# Shaping a minibinder against a bacterial ASCH domain

A site made largely of loops poses an awkward chemical problem. Hydrophobic side chains lie among charges and exposed backbone groups, so a binder must cover the greasy patches while replacing the hydrogen bonds that polar groups lose when water leaves. Here that site belongs to a bacterial ASCH domain-containing protein, and the binder is a 91-residue minibinder. All structures and binding outcomes described here come from computation, with nothing measured experimentally.

Target sequence: MSVEIVPAAYRGLRSFAFGDGPELADKLLDLVIKGVKTATCSTEDEPNTSKPGERWIVLDGQGRPRCVIESTEISYRRFDEVDAAFAFDEGEGDRSLNYWREAHRTYFTRLGKFSDTMMLMCERFRLVEVFADRRIAS

Starting binder: QFIVSRKELREFLEQFYEFTENQPFEGRGGYPHAFQYYAVWFLNEFNVENLSPEIREKYEKLKELAKSLKSPESVKEFMKTLKELLKLLEQ

In silico complex, binder last:
Amino acid sequence: MSVEIVPAAYRGLRSFAFGDGPELADKLLDLVIKGVKTATCSTEDEPNTSKPGERWIVLDGQGRPRCVIESTEISYRRFDEVDAAFAFDEGEGDRSLNYWREAHRTYFTRLGKFSDTMMLMCERFRLVEVFADRRIAS
Amino acid sequence: QFIVSRKELREFLEQFYEFTENQPFEGRGGYPHAFQYYAVWFLNEFNVENLSPEIREKYEKLKELAKSLKSPESVKEFMKTLKELLKLLEQ
């Protein structure tokens, strides 16, 4: 039996899961794998921010490593300065700015952080590799 | 679960240690518990019943620690226990 949980080339990478819980993590990861989601945002006070060229392992809602992304663009914008192009690249719902604003107002309010002028780290990325469904053989 | 030899468990835990030691406690994003679930899932894939009592004891301790990786202190204890188990497996 030979199992490679994270391919050797990527074991030095840091990892994260999207969202604030397992269901959202699975949903957003699916959008990345499908090529729909190529952007994400977070609050600027979060630790372990990214930079252009940095690669990350994305975890699913059960914490399992599923793919590698590479950050391509990092910028800082207020919530109220996010534009329709970025909202489209985040890939959620109908991909509109209105949907993005409503979803993220709800999300950041749930985290206790929301204001219209809150500063966001806005990140674009590309999908580098999707891991095969690697199960330990039984 | 997979019944593992001492060598197989060492090889899997070395890969797991390598990946795990690069994961910051305060990770990016709003789902800080994803690492805990990964650790629990990974450790539940193996059956260590054929290994020595000392290895089995450390392995079960590691599984218990994985269930609550919610402070720097708990991650430190988890990583220490993992390192101790890897040393036992190197013989």

Each step makes replacements in the parent sequence, meaning the best binder so far.

## Step 1: Asn22→Tyr

Binder Asn22, in the first helix, hydrogen-bonds to the backbone of target Arg11 and rests against target Gly12. Its replacement with tyrosine is predicted to be strongly deleterious.

Tyrosine keeps the Gly12 contact but loses the hydrogen bond. The binder's loop gains bonds to target Thr49, while packing against target Arg11 and Ile57 is lost. The ring probably fits poorly where a small amide can approach the backbone.

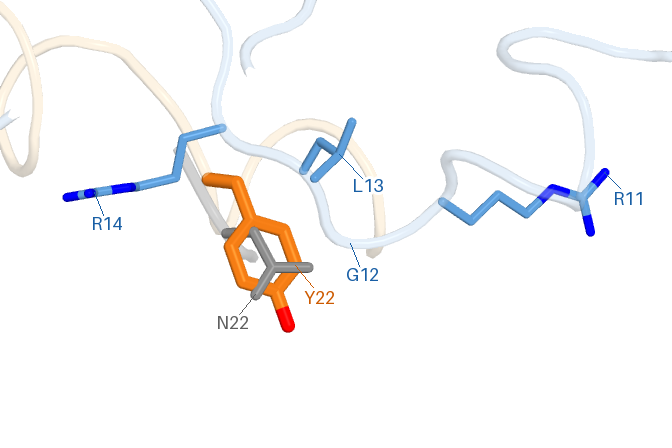
Asn22→Tyr beside target Arg11, Gly12, Leu13 and Arg14, with the old side chain gray, the new one orange and target residues blue. In every panel, a dashed line is a polar contact in that particular model; the description keeps to bonds found in a majority of the models.

## Step 2: Tyr31→Leu

Binder Tyr31, in the loop between the first two helices, touches target Ala17, Asp20, Gly21, Pro22 and Ala25, and hydrogen-bonds to the target backbone at Gly19 and Gly61. Leucine here is predicted to be highly deleterious.

It finds no lasting contact, and binder Glu26 leaves target Pro47. In this arrangement, leucine apparently cannot replace the broad ring and its hydroxyl.

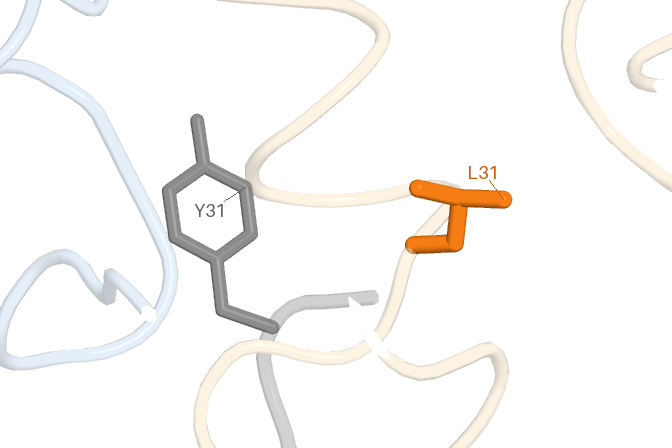
Tyr31→Leu with the old binder laid onto the new pose and no target residue near enough to draw.

## Step 3: Glu26→Gly

In the same loop, binder Glu26 lies against target Pro47 and uses its backbone to hydrogen-bond to target Asn48. Removing its side chain is predicted to have a large deleterious effect.

Glycine only grazes Pro47, the Asn48 bond disappears, and binder Gln15 stops packing against target Arg11. Lost surface and added flexibility may both unsettle the loop.

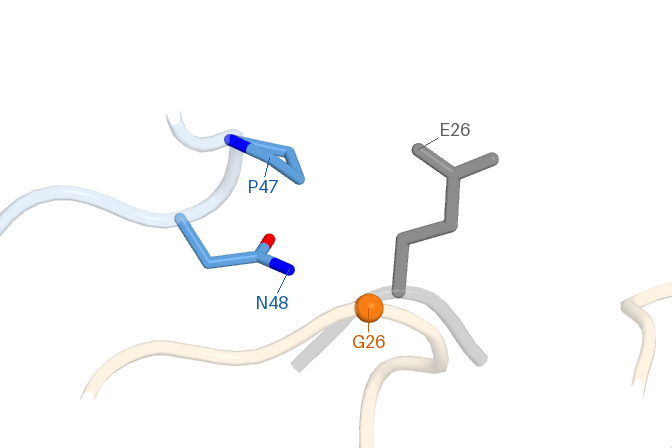
Glu26→Gly near target Pro47 and Asn48.

## Step 4: Pro24→Lys

Binder Pro24, another loop residue, sits against target Arg14 and Asn48. Lysine in its place is predicted to be strongly deleterious.

The binder can no longer be placed reliably, so its contacts are unknown. One plausible cause is repulsion between the new positive charge and target Arg14.

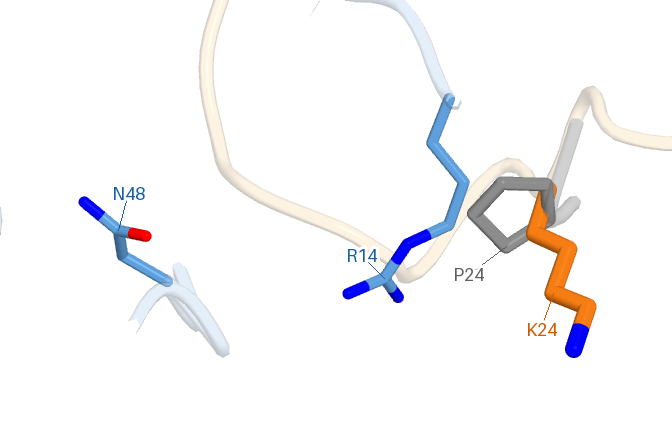
Pro24→Lys alongside target Arg14 and Asn48.

## Step 5: Asn22→Tyr and Tyr31→Leu

In the parent sequence, Asn22 meets target Arg11 and Gly12, while Tyr31 covers the target loop around Gly19. Replacing both is predicted to be severely deleterious.

No dependable bound arrangement emerges. Each replacement is unfavorable alone in this parent sequence, and neither appears to compensate for the other.

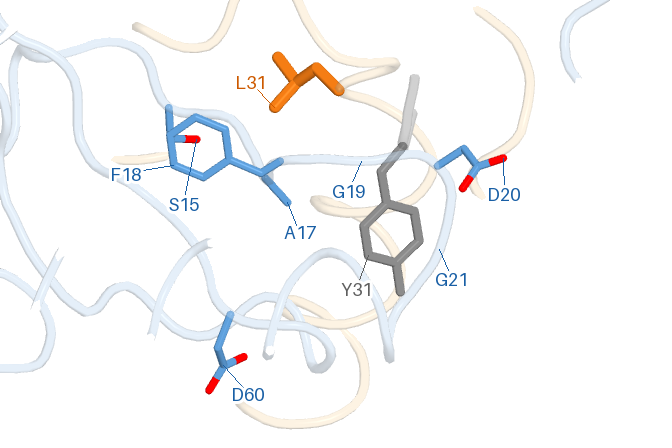
Tyr31→Leu with the variant laid onto the earlier design's pose, near target Ser15, Ala17 through Gly21, and Asp60.

## Step 6: Glu26→Asp and Phe42→His

Binder Glu26 contacts target Pro47 and Asn48, and binder Phe42, in the second helix, leans on target Ile5. The pair of replacements is predicted to be strongly deleterious.

The modelled placement is too uncertain to interpret. Aspartate keeps the charge with less reach, and histidine brings polarity to a hydrophobic contact. Either could be responsible.

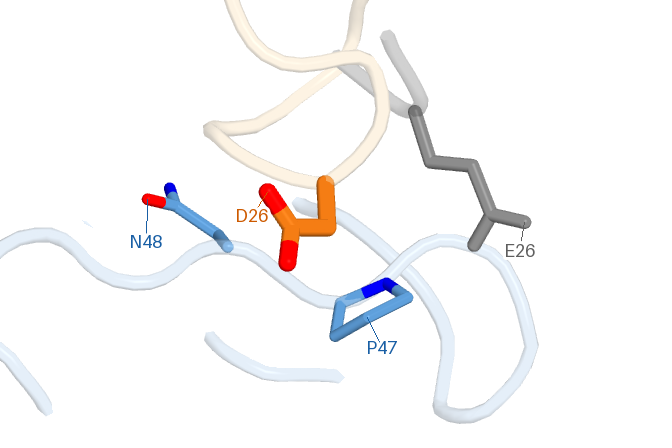
Glu26→Asp next to target Pro47 and Asn48.

## Step 7: Phe12→Tyr and Tyr31→Leu

Binder Phe12, in the first helix, covers target Met1 and Val3, while binder Tyr31 spreads over the target loop around Gly19. Together these replacements are predicted to be deleterious.

Tyr12 instead touches target Ser2 and Ile136. Leu31 contacts target Ala17 and Gly21 and keeps the backbone bond to Gly19, but covers less than tyrosine does. The penalty is smaller than for Tyr31→Leu alone, suggesting that Tyr12 influences how the distant loop settles.

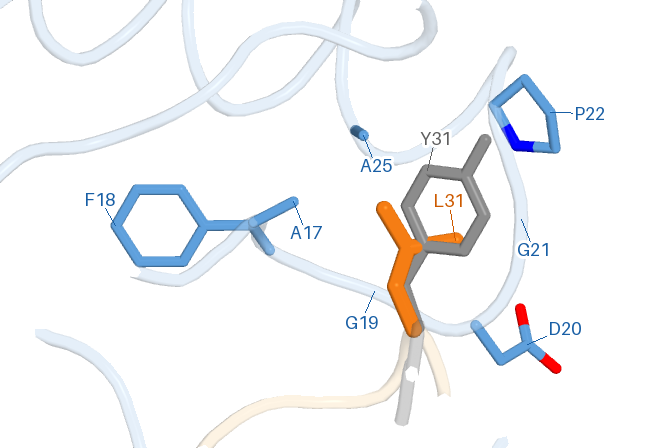
Tyr31→Leu with target Ala17 through Pro22 and Ala25.

## Step 8: Phe2→Val

Near the binder's amino terminus, Phe2 rests on target Ile136 and Ala137. Valine is predicted to be deleterious here.

It touches the same residues, so the contacts alone do not explain the result. The smaller side chain may simply bury less hydrophobic surface.

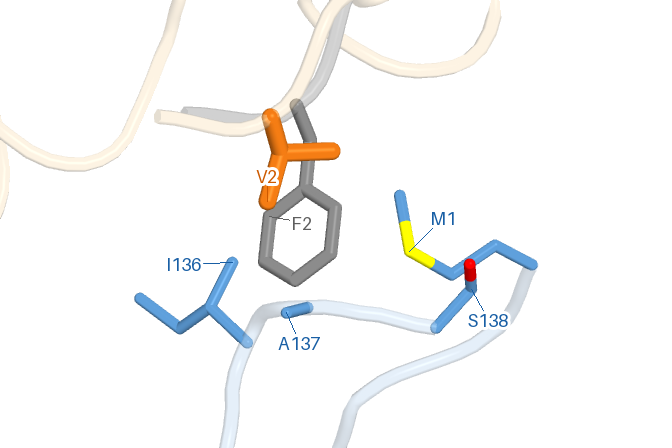
Phe2→Val among target Met1, Ile136, Ala137 and Ser138.

## Step 9: Gln15→Asp

Binder Gln15, in the first helix, both touches and hydrogen-bonds to target Arg11. The change to aspartate is predicted to be deleterious.

Asp15 forms a salt bridge with that arginine and touches target Ile5. The binder's second helix gains contacts, but its loop loses packing against target Ala17, Pro47 and Asn48. A salt bridge must pay for stripping water from its charges, and this one may not offset the losses elsewhere.

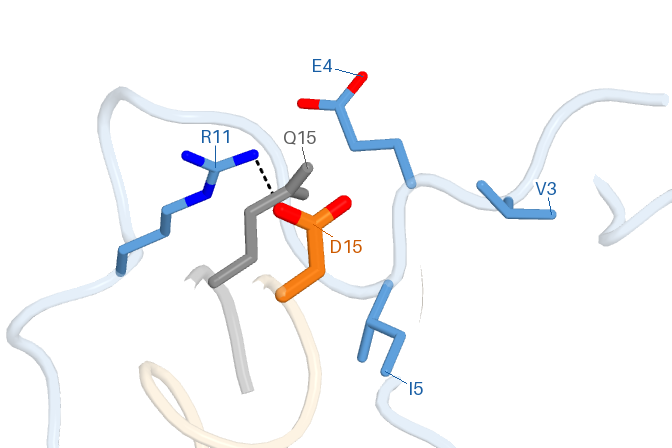
Gln15→Asp with target Val3, Glu4, Ile5 and Arg11.

## Step 10: Phe12→Ser

This replacement removes the binder ring that lies on target Met1 and Val3. It is predicted to be highly deleterious.

The variant has no trustworthy docked position. Serine is small and polar, so it probably leaves those hydrophobic target side chains without a partner.

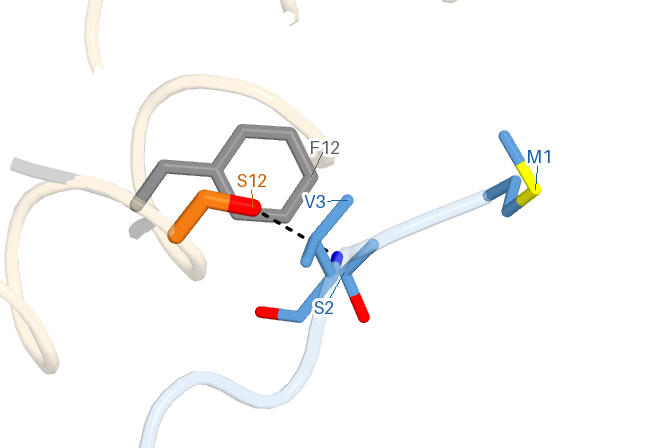
Phe12→Ser beside target Met1, Ser2 and Val3.

## Step 11: Gln23→Met and Glu26→Met

In the binder's loop, Gln23 touches target Arg14 and hydrogen-bonds to target Leu13 and Ser15, while Glu26 meets target Pro47 and Asn48. Methionine at both positions is predicted to be deleterious.

Met23 trades those contacts for packing against target Leu59, and Met26 has no stable partner. Binder Gln15 also releases target Arg11. Lost polar contacts may outweigh the new packing, though the replacements cannot be judged separately.

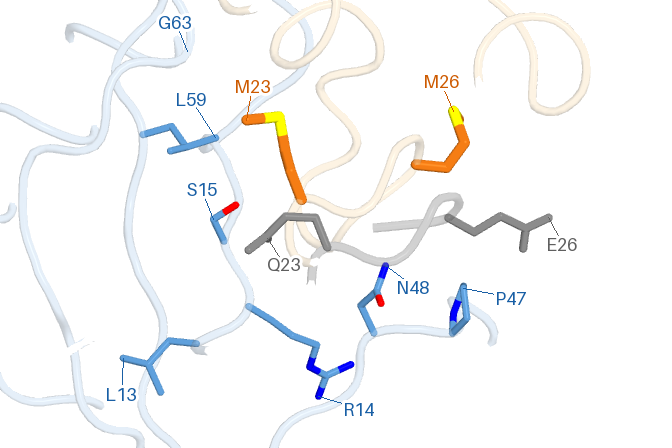
Gln23→Met and Glu26→Met with target Leu13, Arg14, Ser15, Pro47, Asn48 and Leu59.

## Step 12: Phe2→Ile and Arg28→His

Binder Phe2 touches target Ile136 and Ala137. Binder Arg28 reaches from the loop across target Phe16 and Trp56 and forms a salt bridge with target Glu123. The combined change is predicted to be strongly deleterious.

The binding geometry becomes uncertain. Histidine, shorter and mostly uncharged, is unlikely to reproduce arginine's interactions, but losing the Phe2 ring may also contribute.

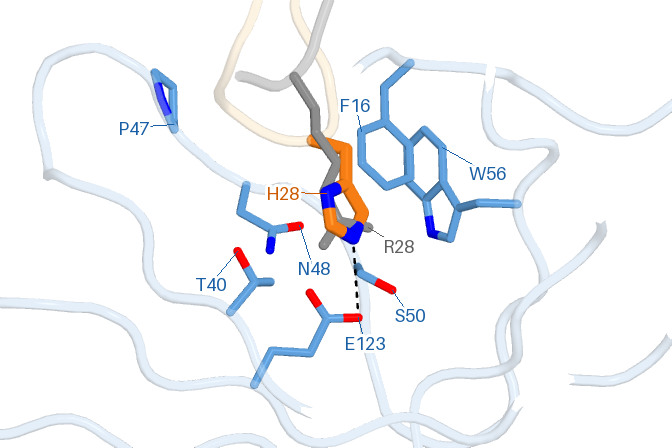
Arg28→His near target Phe16, Asn48, Trp56 and Glu123.

## Step 13: Arg10→Lys and Pro24→Ser

Binder Arg10, in the first helix, has no persistent target contact, while binder Pro24 lies against target Arg14 and Asn48. These replacements are predicted to be strongly beneficial, and both enter the parent sequence.

Lys10 also lacks a steady partner, but Ser24 makes a backbone-to-backbone hydrogen bond with target Ser15, and the binder shifts. Its Phe12 reaches target Ser2, its Gln15 bonds to the backbone of target Ile5, and its Phe19 moves from target Ile57 to Leu59. Bonds to the target backbone at Arg11 and Leu13 are lost.

Serine supplies the backbone NH that proline lacks, without lysine's length or charge, which may let the loop reseat. Neither replacement is tested alone, however, so the credit belongs to the pair.

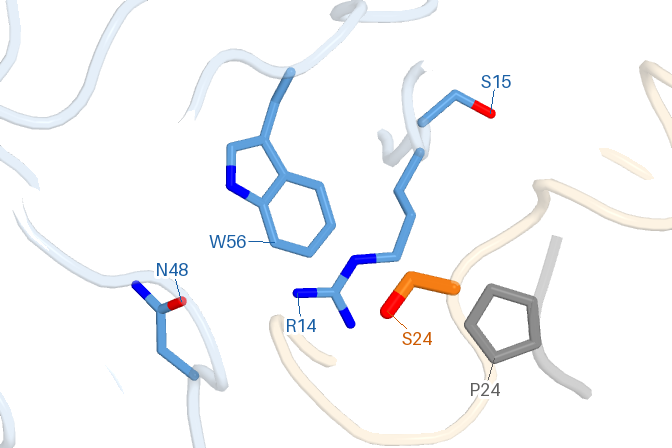
Pro24→Ser with target Arg14, Ser15, Asn48 and Trp56.

## Step 14: Tyr31→Leu

In the new parent sequence, Tyr31 no longer holds any steady contact with the target. Leucine is now predicted to be beneficial and is carried forward.

Leu31 nestles against target Ala17, Asp20 and Gly21. Binder Gly29 gains a backbone bond to target Ala17, and binder Gln23 and Ala34 reach target Leu59 and Gln62, respectively. In exchange, binder Gln23 and Ser24 lose hydrogen bonds to target Ser15, and binder Tyr38 leaves target Ile5.

The smaller side chain seems to suit the shifted loop. The contrast with step 2 shows that a replacement's value depends on the sequence around it.

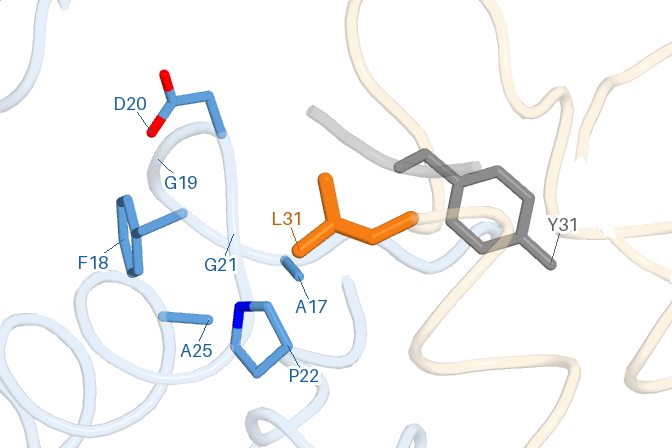
Tyr31→Leu alongside target Ala17 through Pro22 and Ala25.

## Step 15: Phe12→Tyr and Asn22→Tyr

Binder Phe12 now covers target Met1, Ser2 and Val3. Binder Asn22 touches target Gly12 and Leu13 and shares a backbone bond with target Ser15. Tyrosine at both positions is predicted to be severely deleterious.

No convincing complex is modelled. Bulk at position 22 is a suspect, given step 1, although the added hydroxyl at position 12 could also matter.

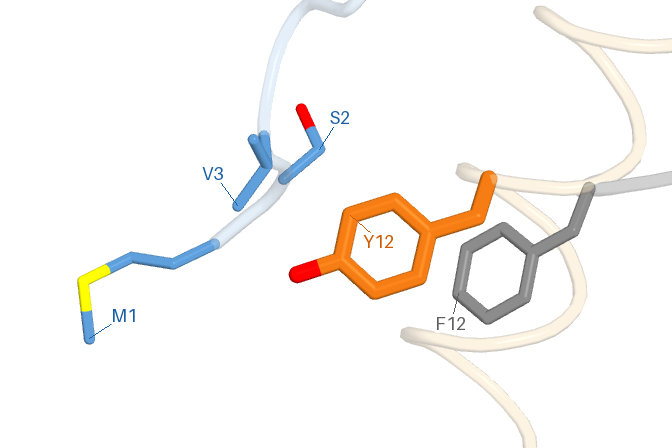
Phe12→Tyr next to target Met1, Ser2 and Val3.

## Step 16: Phe12→Tyr and Glu45→Asp

Binder Phe12 lies on the target's amino terminus, and binder Glu45, in the second helix, touches target Ile136. This pairing is predicted to be strongly deleterious.

Although both replacements look conservative, the binder's position is left unresolved. A hydroxyl may be costly near hydrophobic groups, or aspartate may be too short to reach Ile136.

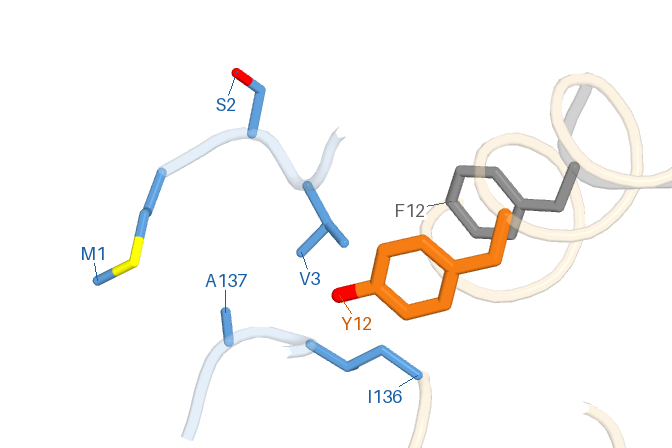
Phe12→Tyr with target Met1, Ser2, Val3, Ile136 and Ala137.

## Step 17: Gly27→Pro and Glu45→Leu

Binder Gly27, in the loop, only brushes target Glu46, while binder Glu45 rests on target Ile136. Replacing them is predicted to have a large deleterious effect.

Pro27 contacts target Thr43 and Asn48, and Leu45 stays on Ile136. Binder Ser24 regains its bond to target Ser15, while binder Ala34 leaves target Gln62. These contacts do not explain so large a penalty. Proline might strain the loop, but its effect is not isolated.

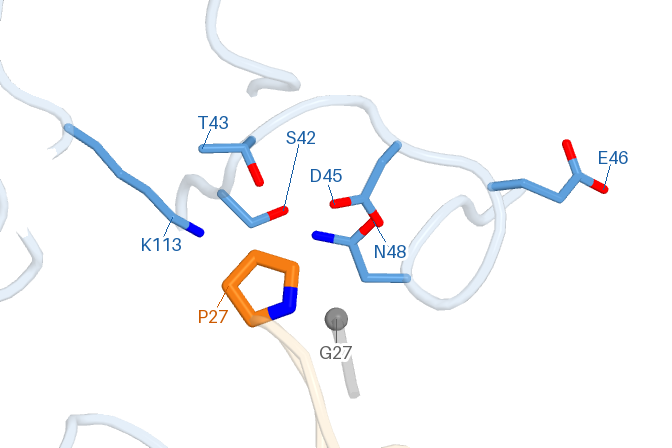
Gly27→Pro near target Ser42, Thr43, Asp45, Glu46, Asn48 and Lys113.

## What this target wants from a binder

The best design carries Arg10→Lys, Pro24→Ser and Tyr31→Leu. Together they are predicted to be strongly beneficial relative to the start, and the interface is modelled with confidence.

Final binder: QFIVSRKELKEFLEQFYEFTENQSFEGRGGLPHAFQYYAVWFLNEFNVENLSPEIREKYEKLKELAKSLKSPESVKEFMKTLKELLKLLEQ

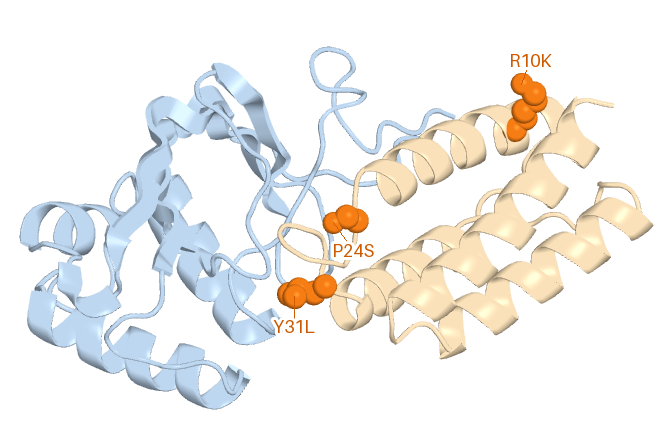
The whole final complex, with the target pale blue, the binder pale orange and side chains that differ from the start as orange spheres.

The predictions favor large hydrophobic side chains against the target's terminal segments. Binder Phe2, Phe12, Phe16, Phe19, Trp41, Phe42 and Phe46 collectively cover target Met1, Val3, Ile5 and Ile136. Single replacements support this at positions 2 and 12, while the rest is inferred mainly from modelled contacts.

Among polar positions, they favor neutral amides at binder Gln15 and Asn22, close to the target backbone. The final model also pairs binder Glu18 with target Arg11 and binder Arg28 with target Glu123, though neither salt bridge is tested alone.

In the binder's loop, the favored combination is a small serine at 24, introduced alongside Lys10, with leucine at 31 against target Ala17, Asp20 and Gly21. Leucine is favored only once that earlier pair is present.

The predictions argue against shrinking binder Phe2 or Phe12, and against aspartate at 15, tyrosine at 22, lysine at 24 or glycine at 26. Each of these is tested alone only in the starting design, so it deserves a fresh look whenever the binder shifts on its target.